The target was a DUF3006 domain-containing protein from Bacillota.

Its sequence: MKYTIDRFEGKWAVCEGENGKMVNIEKSKLPKSARAGDVIVQENGQFRVNKKETEKRRKEIEELMSEIFEK

The starting nanobody, numbered sequentially along the chain: QVQLVESGGGLVQAGGSLRLSCAASGRTSGILYMGWFRQAPGKERDIVAAIPMIGGGTYYADSVKGRFTISRDNAKNTVYLQMNSLKPEDTAVYYCNALTKDPETGEYSDSWGQGTQVTVSS

All structures and effects on binding came from a model's predictions and its scoring of the interface, not from measurements.

We began with I54→H in the nanobody's CDR2, where isoleucine lay against target G37, R57, R58 and I61. The mutation was predicted to be advantageous and gave a new running best. Histidine contacted T4, D6, G37 and R57, hydrogen-bonding to D6 and R57, while framework N74 also bonded to D6. These added polar links probably explained the gain.

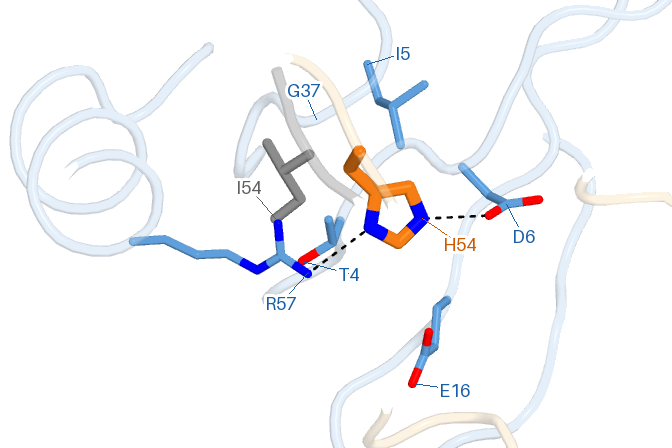
I54→H (old side chain gray, new orange) among target T4, D6, E16, G37 and R57 (blue), with the old binder laid onto the new pose. The close-ups each come from a single predicted structure, whose polar contacts are dashed; the text counts only contacts that most of the models share.

Next came P52→L in CDR2 with Y108→D in CDR3. The proline rested on target M65; the tyrosine hydrogen-bonded to E60 and covered E60 and L64. This mutant was inferior by the score. Leucine reached I61, but aspartate only grazed L64, and binder H54 traded its bonds to D6 and R57 for one to E16. Losing the ring and introducing an acid near E60 may have hurt, though neither mutation was tested alone.

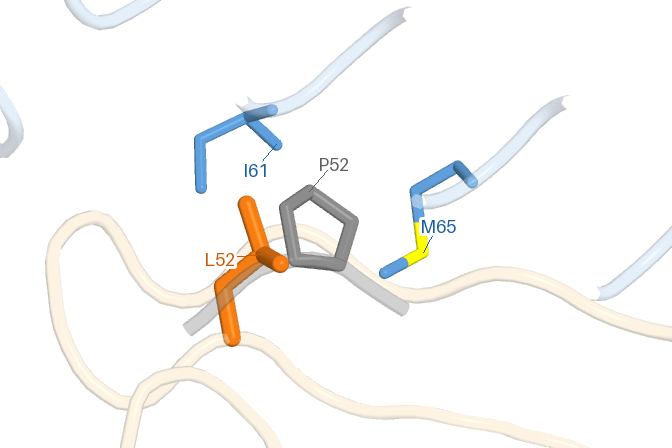
P52→L beside target I61 and M65.

M53→R replaced a CDR2 methionine that had no lasting contact with the target. It was superior by the score and was carried forward. Arginine formed a salt bridge with target D6, and binder H54 gained a bond to the D6 backbone. The attraction apparently outweighed having the target's positive R7 nearby.

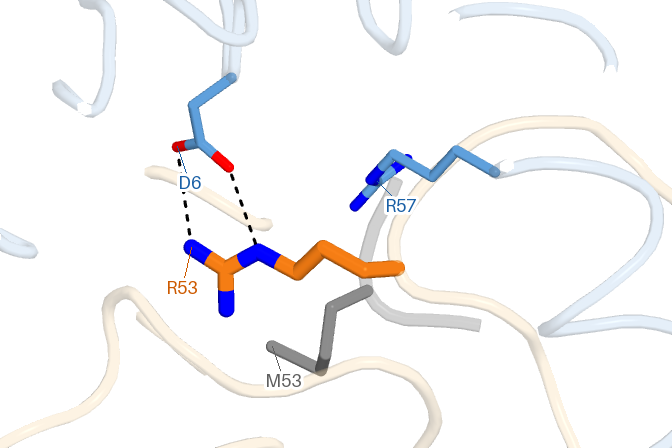
M53→R with target D6 and R57.

We then combined P52→V and H54→L. The proline still touched target M65, while the histidine bonded to D6 and R57 and sat against A36 and G37. The pair was predicted to be advantageous, so the running best now carried V52, R53 and L54.

Valine met target I61, and leucine lay across T4, D6 and E16, its backbone bonding to R57. Binder G55 made a backbone-to-backbone hydrogen bond with D6, and R53 switched its salt bridge from D6 to E16. The loop seemed to fit the target's strands better, although neither mutation could claim sole credit.

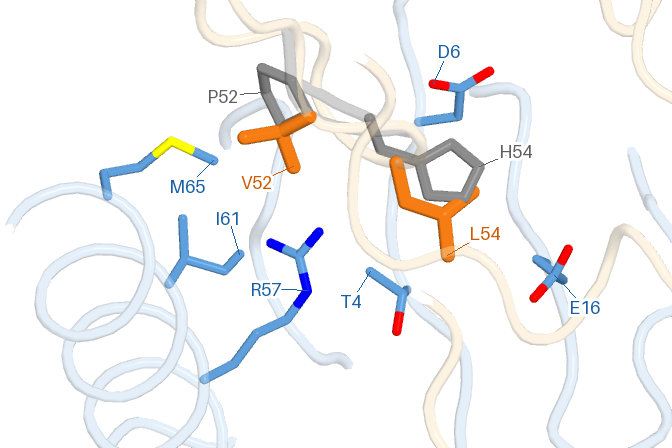
P52→V and H54→L with target T4, D6, E16, R57, I61 and M65, the old binder laid onto the new pose.

In CDR1, S29→D changed a serine that by now only brushed target E16 and G20. The prediction was that it would be tolerated, and the running best stood. Aspartate made equally little contact, presumably too little for its charge to matter.

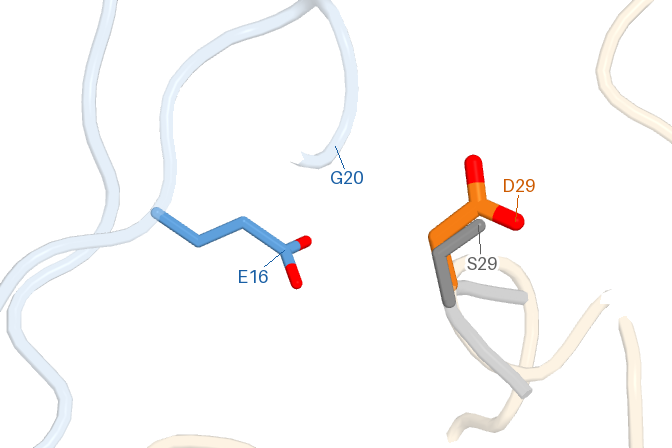
S29→D near target E16 and G20.

L54→I came with Y59→F, also in CDR2. The leucine covered target T4, D6 and E16, and the tyrosine leaned on M65 and F69. The score was about level, so neither was kept. Isoleucine added M22 and phenylalanine added I61, while binder G55 lost its backbone pairing with D6. Both replacements preserved the size and nonpolar surface of the originals, which likely explained the tie.

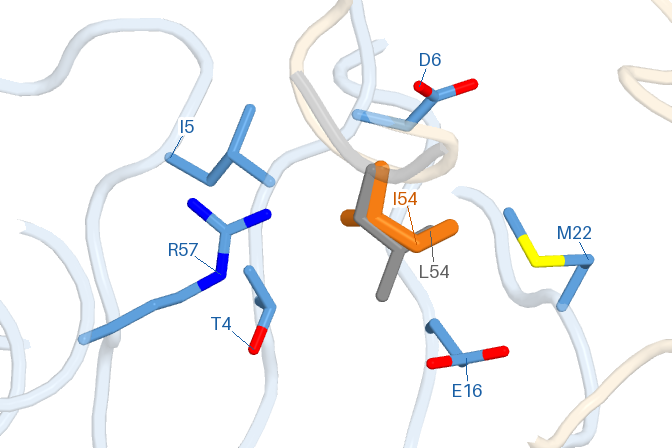
L54→I among target T4, I5, D6, E16, M22 and R57.

R53→W exchanged the arginine paired with target E16 for a large aromatic residue. The model predicted this to be damaging. Tryptophan scarcely reached D6 and could form no salt bridge, suggesting that this acidic patch rewarded positive charge more than bulk.

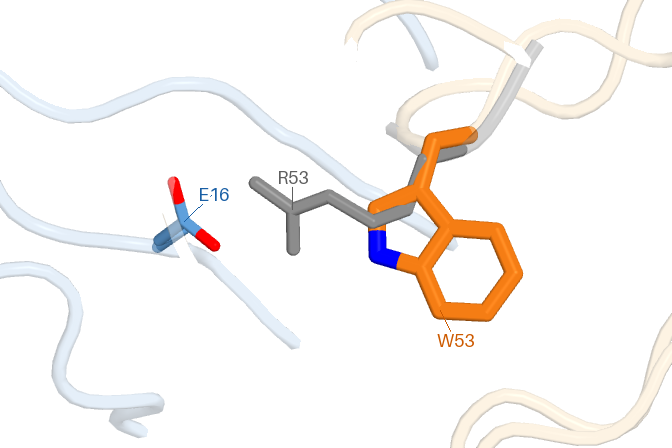
R53→W near target E16.

The following mutant joined V52→L, at the contact with target I61, to L54→E, over T4, D6 and E16. It was far inferior by the score. The model could not place the binder with confidence, so there were no contacts to interpret. Repulsion between the glutamate and the target's two acids was plausible, but the larger residue at 52 could also have contributed.

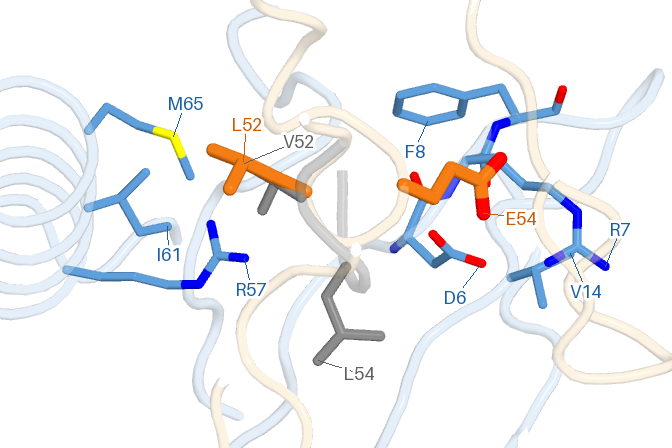
V52→L and L54→E laid onto the earlier design's pose, with target D6, R7, F8, V14, R57, I61 and M65.

E104→V altered a CDR3 residue with no consistent partner on the target. It was predicted to be tolerated and was not adopted. Valine found no partner either, as expected for a position outside the interface, though framework K76 gained a contact with target M22.

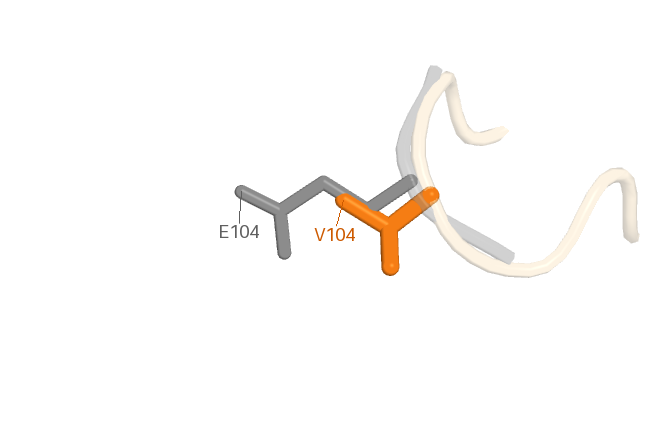
E104→V, with no target residue close enough to be drawn.

Back in CDR2, R53→N and L54→F replaced the arginine bridging to target E16 and the leucine on T4, D6 and E16. Together they were predicted to be severely damaging. Asparagine hardly touched D6. Phenylalanine kept leucine's partners and made backbone bonds to D6 and G37, but binder G55 lost its backbone pairing with D6, and binder Y33 and A50 lost target L64 and M65, respectively. Those losses and the missing salt bridge probably outweighed the new bonds.

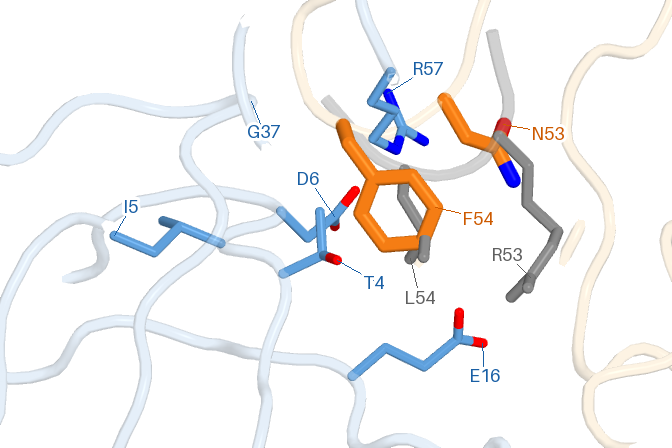
R53→N and L54→F with target T4, I5, D6, E16, G37 and R57.

L54→D changed only the leucine lying across target T4, D6 and E16. By the score, it was greatly inferior. Aspartate still touched T4 and E16, but placed a negative charge close to both D6 and E16, and binder G55 lost a bond to D6. Repulsion was the likely cause, consistent with the earlier glutamate mutant.

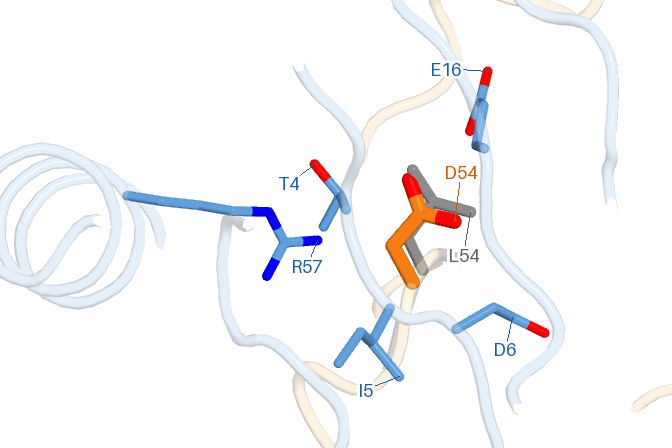
L54→D among target T4, I5, D6, E16 and R57.

Y33→T in CDR1 was paired with Y59→P. The first tyrosine spanned target L64, M65 and I68, and the second rested on M65 and F69. This combination was predicted to be damaging. Threonine retained only M65, while proline kept both partners, and binder A50 lost M65. Removing two rings may have left this hydrophobic helical face poorly covered, or proline may have strained the binder's backbone.

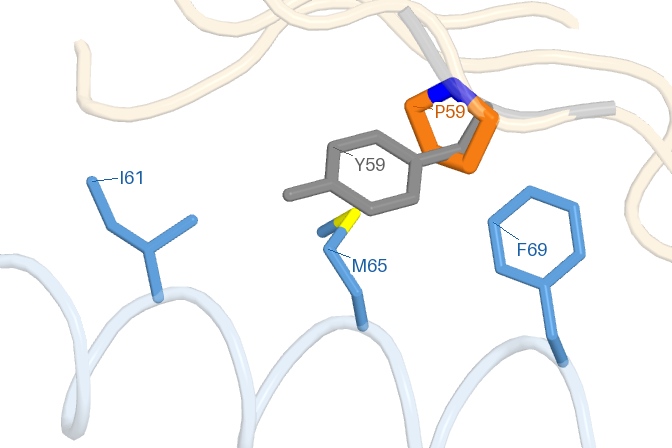
Y59→P beside target I61, M65 and F69.

In CDR3, K101→N replaced a lysine that lay against target E60 and formed a salt bridge with it. The mutant came out inferior by the score. Asparagine held no stable contact, and binder Y33 lost target L64. The short, neutral side chain apparently lacked the reach and charge to engage E60.

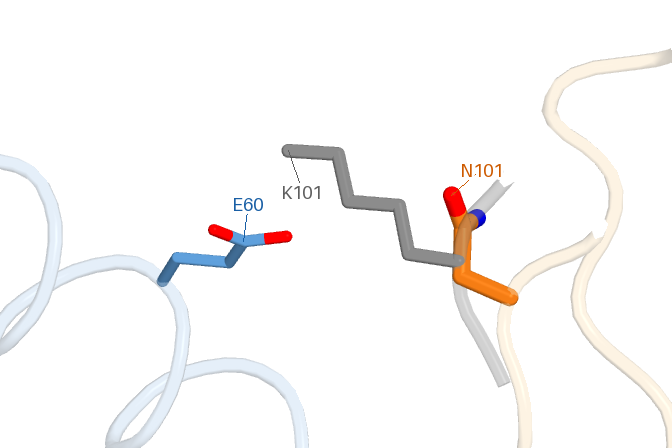
K101→N near target E60.

R53→G and Y108→N changed the arginine paired with target E16 and the tyrosine on E60 and L64. The predicted effect was damaging. Glycine barely met D6, asparagine only skimmed L64, and binder K101 no longer packed against E60. Two separate attachments seemed to weaken at once, and their shares of the loss could not be separated.

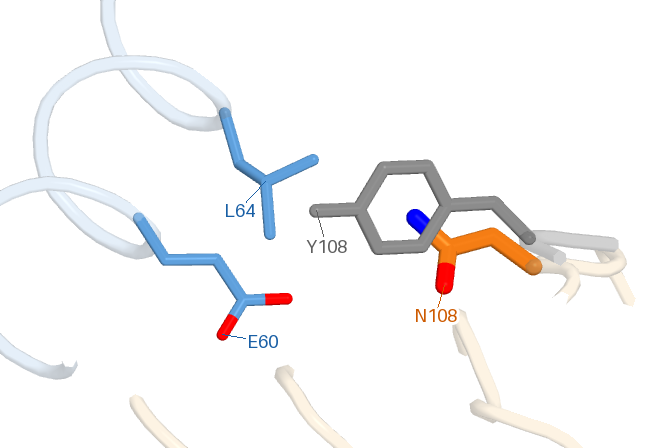
Y108→N beside target E60 and L64.

We also tried L54→F alone, again replacing the leucine over target T4, D6 and E16. It was far inferior by the score, so phenylalanine was sufficient for a large loss even with R53 intact. The ring touched the same three residues, but the backbone bond from 54 to R57 disappeared, as did the bonds from binder G55 to D6. Histidine had helped before the loop rearranged, but this larger, nonpolar ring probably disturbed the backbone's fit.

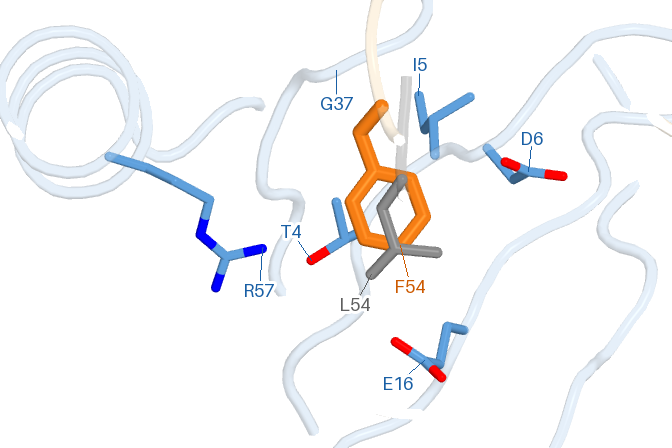
L54→F among target T4, I5, D6, E16, G37 and R57.

Y33→H put a smaller ring in place of the tyrosine on target L64, M65 and I68. The mutation was predicted to be tolerated, leaving the running best unchanged. Histidine kept only M65, and framework N74 gained a bond to D6. Tyrosine's wider reach thus seemed dispensable, hinting that the earlier Y33→T and Y59→P mutant had suffered for some other reason.

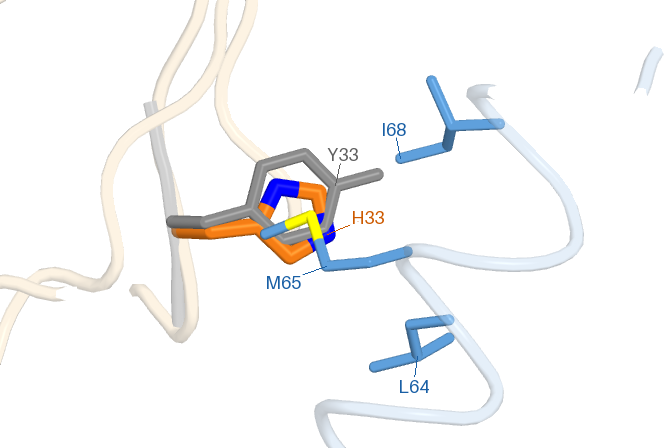
Y33→H beside target L64, M65 and I68.

S29→T added a methyl group to the serine loosely touching target E16 and G20. It was neither superior nor inferior by the score and was not kept. Threonine settled against G20, but this peripheral position appeared to matter little.

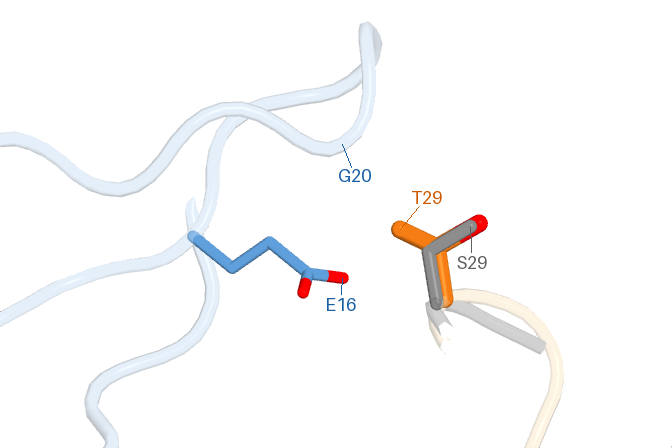
S29→T near target E16 and G20.

The best design overall therefore carried P52→V, M53→R and I54→L. It was far superior to the start by the score, and its interface was predicted with confidence.

Its sequence: QVQLVESGGGLVQAGGSLRLSCAASGRTSGILYMGWFRQAPGKERDIVAAIVRLGGGTYYADSVKGRFTISRDNAKNTVYLQMNSLKPEDTAVYYCNALTKDPETGEYSDSWGQGTQVTVSS

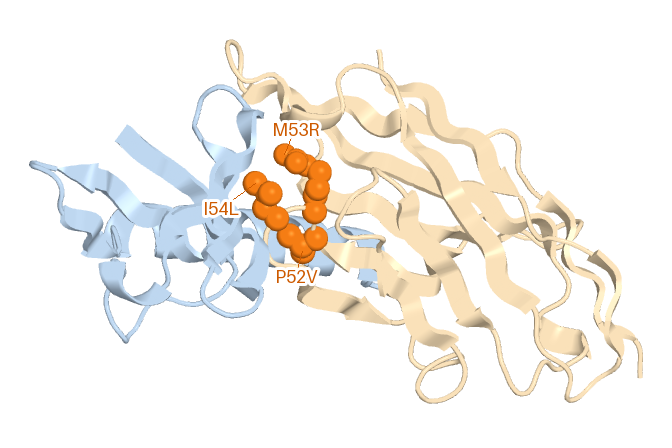
The whole final complex, with the target pale blue, the binder pale orange and the side chains that differ from the start as orange spheres.

So what did this target want? On its strands, the predictions favored a positive arginine at binder position 53, facing E16, and a medium-sized aliphatic residue at 54, leucine or probably isoleucine, over T4, D6 and E16. That arrangement left the backbone at 54 and 55 bonded to target R57 and D6, with framework R72 also bridging to D6.

On the helical side, they favored binder K101 and, less directly, Y108 at target E60. The hydrophobic face of I61, L64, M65, I68 and F69 was covered by nonpolar and aromatic side chains at binder positions 33, 47, 50, 52, 59 and 99. Histidine served at 33 and phenylalanine appeared acceptable at 59, while positions 29 and 104 accepted the changes tried.

Above all, the predictions argued against an acid or phenylalanine at 54, and against giving up the positive charge at 53 or 101. Leucine at 52, a small polar residue at 108, and threonine at 33 with proline at 59 also warranted caution, though each appeared only in a double mutant.